Mutating a minibinder against a bacterial DUF6671 family protein

The starting design is an 86-residue minibinder that lays four strands and their loops against a bacterial DUF6671 family protein, possibly a single domain of it. The structures and binding effects described here may be plausible, but all are computed and none is measured.

Target sequence: RLALRSTGLGLAVASEGSFGPHPMAPMLSAGDEILAFLDTTRDLCIVERRLGLTNFAHTTARHIDETTEAFLGRTGFGDHAMIVRPHTPIDPQDPGPISKGIRTRVELAAAIDECAVRSADGLARLETDMRAHLNPTRMREIGLLADRLTHRLATLCPACGTPGYGQVDREPGLPCDSCSEPTSLTLAVIHGCPRCPHRSRHPRDDGRVSTDPTFCDGCNP

Starting design: NDDDDDEFKLFSNGGFHLLLLVLSEDSDEGVVILISTDEDEDEEEIEESLKEIEEELREEYGIDDIEVERYEYAGGSLFYLTLRKK

Residues are the binder's unless I assign them to the target. H17, L19 and I35 cover a largely hydrophobic patch around target L9, L11 and F37. V22, I33, Y71, L78 and Y80 follow the helical surface from target M139 to A154. Y73 hydrogen bonds to target D39, while E7 and D26 form salt bridges with target R138 and R103. Each variant is compared with the parent sequence, meaning the best design so far.

First comes D5T/A74S. D5 only grazes target R131, while A74 rests against target R42 and hydrogen bonds to it through the backbone. For this variant, predicted affinity declines sharply. No reliable pose emerges, so there are no new contacts to inspect. Serine may disturb the loop beside target R42, but its effect cannot be separated from that of D5T.

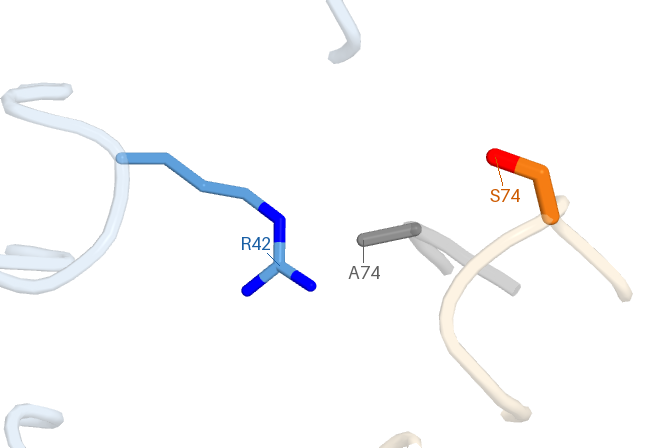
A74S beside target R42, with the variant laid onto the earlier pose, the old side chain gray, the new one orange and the target blue. Throughout, dashed lines are the polar contacts of just the one model drawn; some don't hold up in repeat predictions, and the text doesn't count them.

D26E/Y73F changes the aspartate paired with target R103 and the tyrosine that lies against target F37, L153 and P163 while bonding to target D39. Under these mutations, computed affinity goes far down. The binder again cannot be placed with confidence. Phenylalanine keeps the ring but lacks the hydroxyl, so losing the hydrogen bond is a plausible cause, though the longer acid could contribute.

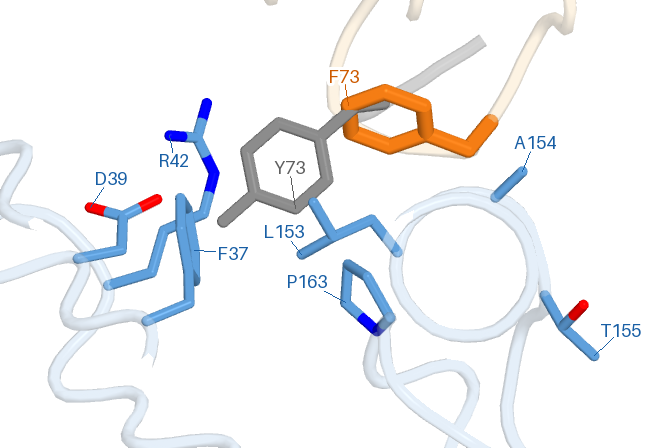
Y73F laid onto the earlier pose, near target F37, D39, L153 and P163.

Next is L19V/L78F, replacing leucines that contact target F37 and T150, respectively. This binder is predicted to bind much more weakly than the parent sequence. It has no dependable pose. Both positions stay hydrophobic, so shape may be the issue: valine could fall short, or phenylalanine could crowd the target helix.

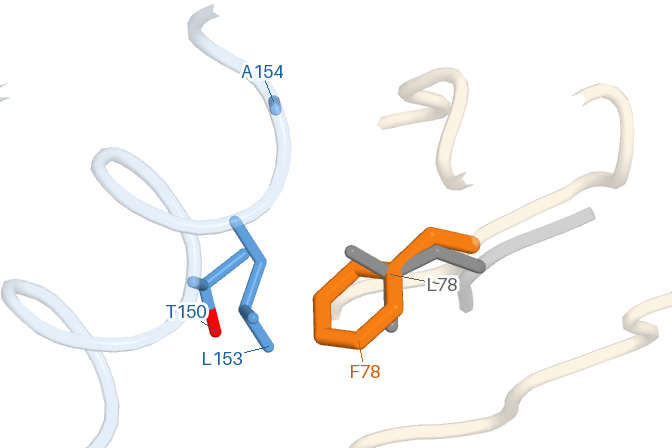
L78F with target T150, L153 and A154.

In L23P/V31N, both original residues sit at the fringe, L23 brushing target H133 and M139, and V31 brushing target A146. The variant's modelled affinity, compared with that of the parent sequence, is higher. P23 makes no lasting contact and N31 only skims target G143. Elsewhere, L21 picks up target I142 and L78 extends to target L153 and A154, while V22 loses target M139 and I142. The benefit may therefore come from a resettling of nearby residues. This becomes the parent sequence.

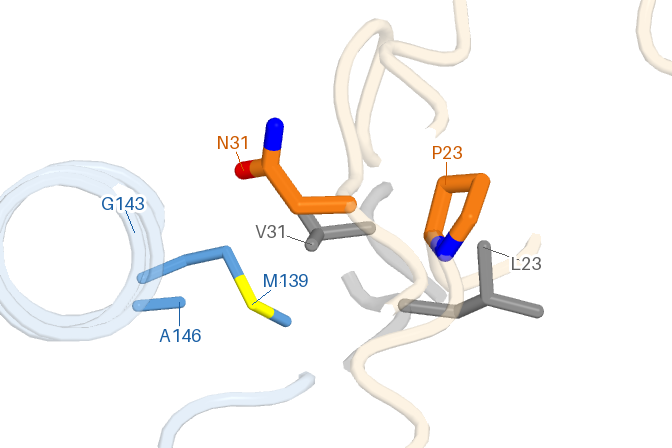
V31N and L23P with target M139, G143 and A146.

F8L/H17I alters F8, which now contacts target S15, L35 and I142, and H17, which lies on target T7 and L9. With this pair, the predicted hold on the target is about unchanged. L8 sits against target V13, A14 and S15, I17 has no stable contact, and D6 gains a salt bridge to target R5. Gains and losses may cancel, and neither mutation is kept.

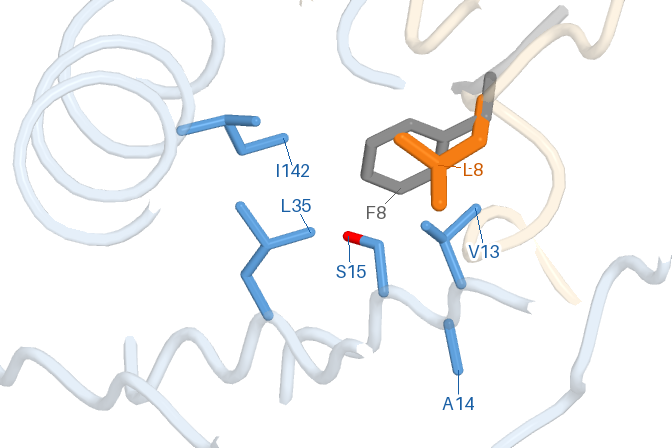
F8L among target V13, A14, S15, L35 and I142.

E7Q/P23L neutralizes one residue and restores the original leucine at the other. E7 has a salt bridge to target R138, a hydrogen bond to the backbone of target A132, and packing against target A132 and I142, while P23 has no regular partner. For this variant, predicted affinity improves. Q7 lies against target M139, which L23 just reaches. V22 recovers target M139 and I142, L21 leaves target I142, and L18 gains target L11. The hydrophobic packing may outweigh the lost salt bridge, perhaps because leucine frees a backbone that proline constrained. The new parent sequence is the starting design plus E7Q/V31N.

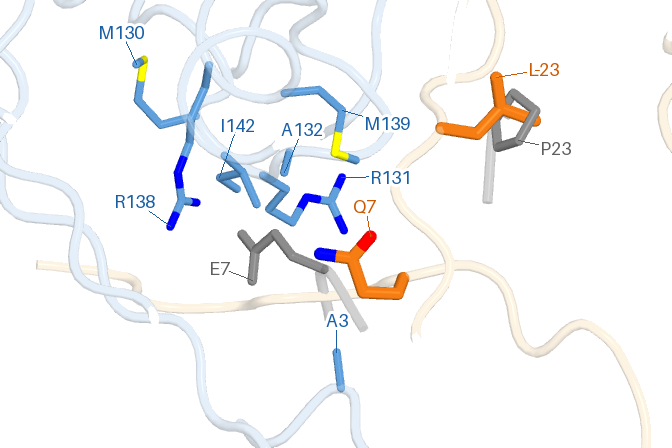
E7Q and P23L with target residues including A132, R138, M139 and I142.

S27H/G30E changes two small residues, neither in steady contact with the target. Under this pair, computed affinity goes down steeply. The replacements find no partners either, but S24 loses target H133, E25 loses its backbone hydrogen bond to that same histidine, and D26 loses its salt bridge to target R103. Larger side chains probably reshape the loop that presents these residues.

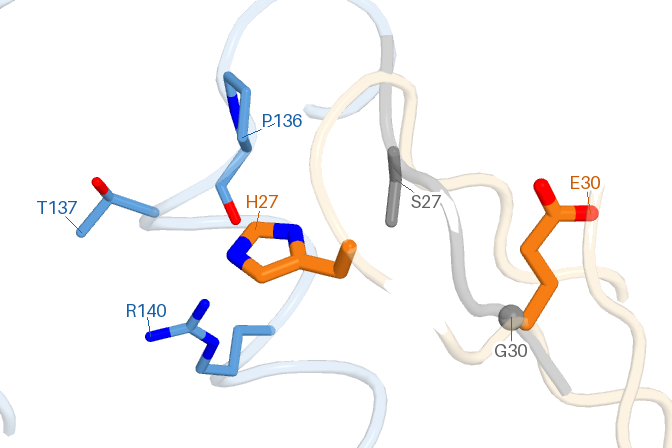
S27H and G30E near target P136, T137 and R140.

G30E/S36V pairs the same glycine substitution with a change at S36, which also has no consistent target contact. This binder is expected to bind far more weakly than the parent sequence. V36 reaches target L11, but the pose shifts. D3 and E29 gain salt bridges to target R131 and R140, while V22 loses target I142 and E25 loses its links to target R103 and H133. E30 still has no partner. Two large setbacks sharing G30E suggest that the glycine helps shape this region, though it is never changed alone.

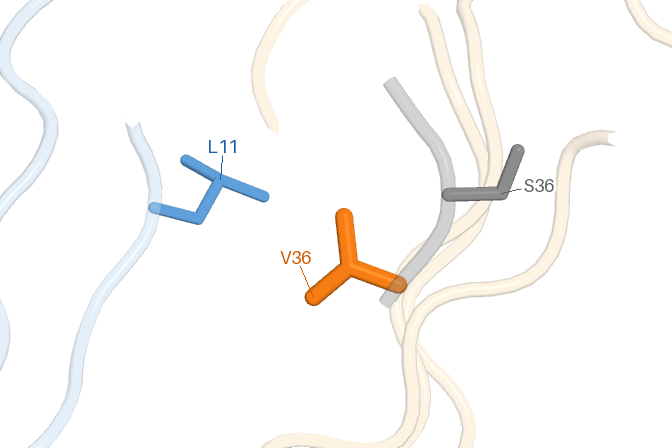
S36V next to target L11.

In L20F/D26E, the original leucine barely reaches target V13 and L35, and the aspartate pairs with target R103 while sitting near the like-charged target D79. Seemingly, this variant's predicted affinity is higher than that of the parent sequence. F20 packs against target A3, V13, L35 and I142. E26 contacts target D79 and R103, but the salt bridge is gone and the like charges remain close. The ring filling a hydrophobic space is the likelier explanation, although the pair is not separated. Both mutations carry forward. Since D26E is tolerated here, suspicion for the earlier D26E/Y73F result moves toward Y73F.

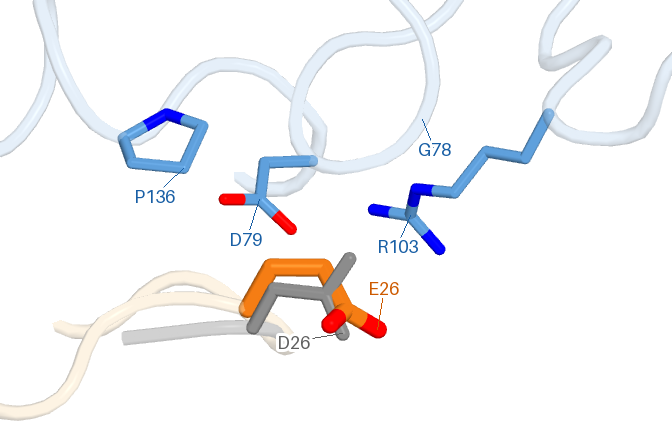
D26E with target G78, D79, R103 and P136.

Q7I/Y80L changes Q7, now only grazing target R1 and H133, and Y80, which spans target A146, D147 and T150. With these mutations, the modelled hold on the target loosens greatly. I7 has no lasting contact. L80 keeps the tyrosine's partners, yet the pose moves: H17 loses its backbone bond to target T7, L18 leaves target L11 and A12, and E69 approaches the like-charged target D147. The broad ring may help seat the binder in a way leucine cannot.

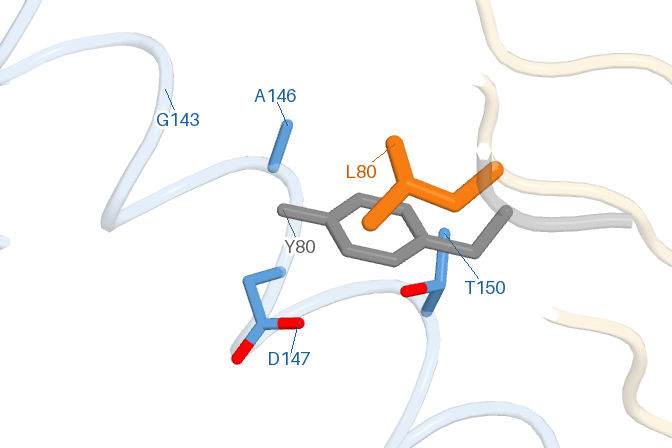
Y80L against target G143, A146, D147 and T150.

S27H/Y71K replaces a serine that brushes target P136 and a tyrosine that rests on target T150 and A154 and hydrogen bonds to target H151. For this variant, predicted affinity declines steeply. H27 contacts target P136, but K71 retains only target A154. The pose shifts, and H17 and L18 suffer the same losses as in the previous variant. A flexible lysine is probably a poor substitute for the ring and hydroxyl, though S27H is also suspect, having appeared in another large setback.

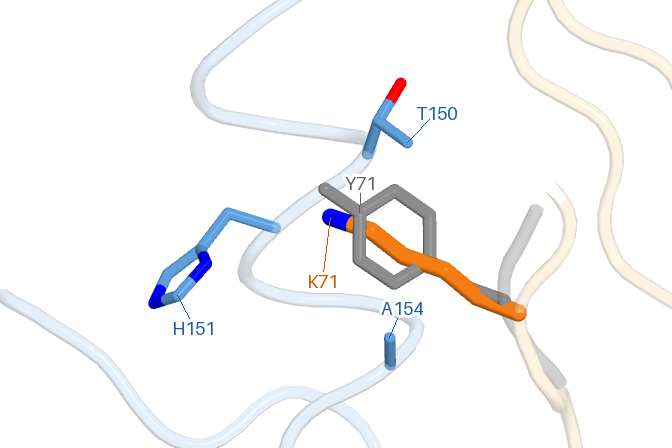
Y71K beside target T150, H151 and A154.

H17R/L34M changes H17, with its backbone bond to target T7 and contact with target L9, and L34, which has no regular target partner. Under this pair, computed affinity goes far down. R17 lies on target L9 and L11 without that bond, and M34 stays out of contact. L18 trades target A12 for target F37, E25 loses its backbone bond to target H133, and D6 and Q7 gain contacts nearby. Arginine may suit this hydrophobic patch poorly, or methionine may alter the binder's own packing.

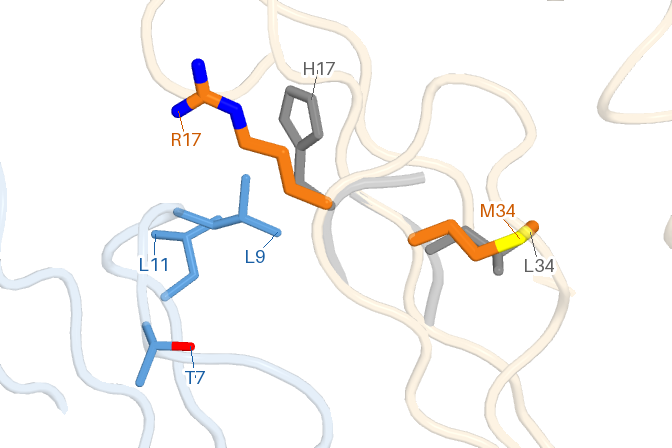
H17R and L34M with target T7, L9 and L11.

E72M/Y80T alters E72, which only skims target L153 and A154, and again the tyrosine spanning target A146, D147 and T150. This binder is predicted to bind much more weakly than the parent sequence. M72 remains peripheral, and T80 keeps only target T150. In a shifted pose, F8 and L19 gain contacts, but L18 leaves target L11 and A12 and E25 loses its salt bridge to target R103. Both smaller replacements for Y80 accompany a displaced binder, which suggests its bulk matters.

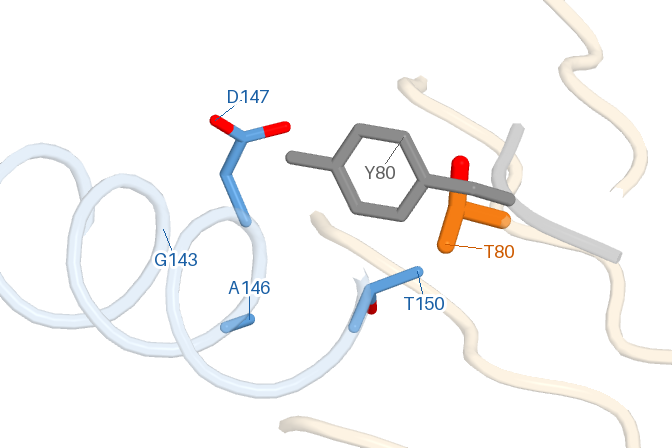
Y80T against target G143, A146, D147 and T150.

In D6W/Y73L, the aspartate hardly meets target H133, while the tyrosine contacts target F37, L153 and P163 and bonds to target D39. The variant's modelled affinity, compared with that of the parent sequence, is far lower. No trustworthy pose is found. The tryptophan may contribute, but both replacements tried for Y73 remove the hydroxyl and both leave the pose unresolved, consistent with the hydrogen bond acting as an anchor.

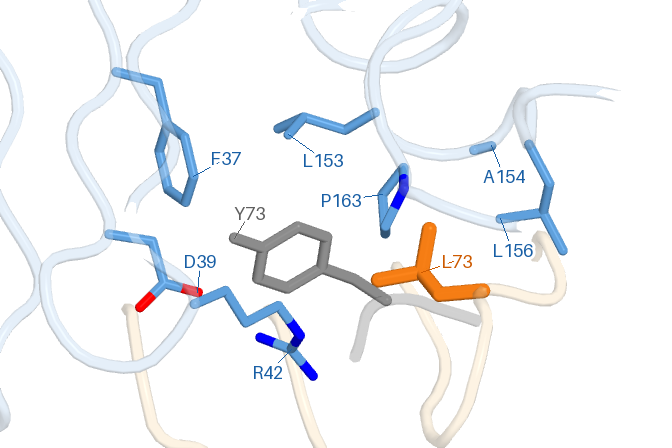
Y73L near target F37, D39, L153 and P163.

L23F/E29Q changes L23, lightly touching target H133 and M139, and E29, which has no stable contact. With this pair, the predicted hold on the target loosens. F23 only brushes target M139 and Q29 finds no partner. L18 gains target F37, while E25 loses its backbone bond to target H133. A slight rearrangement of the loop could be responsible, but the contacts do not identify which mutation causes it.

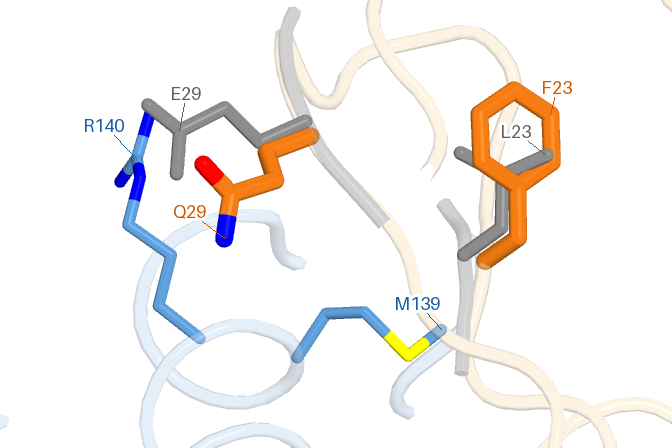
L23F and E29Q near target M139 and R140.

The best design overall is the one reached with L20F/D26E. It differs from the start by E7Q/L20F/D26E/V31N, has a confidently modelled interface, and is predicted to bind far better.

Final design: NDDDDDQFKLFSNGGFHLLFLVLSEESDEGNVILISTDEDEDEEEIEESLKEIEEELREEYGIDDIEVERYEYAGGSLFYLTLRKK

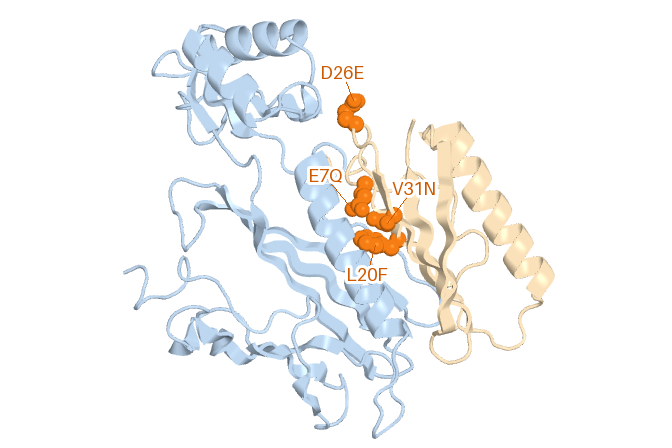
The whole final complex, with the target pale blue, the binder pale orange and side chains that differ from the start as orange spheres.

Mutations always came in pairs, so single-position preferences are inferences. The predictions favor hydrophobic side chains over the target's strands: phenylalanine at 20 against target A3, V13, L35 and I142, with L18 and I35 around target L11. Along the helical surface they favor compact hydrophobic residues, V22, I33 and L78, together with tyrosines at 71 and 80. Tyrosine also looks important at 73, where it can pack and hydrogen bond to target D39.

At the edges, the favored design keeps backbone hydrogen bonds from H17 to target T7 and from E25 to target H133, with E25 also pairing with target R103. Neutral polar residues are accepted at 7 and 31. The predictions argue against replacing the three tyrosines, enlarging S27 or G30, or introducing arginine at 17, and against counting on new salt bridges when the established contacts are displaced.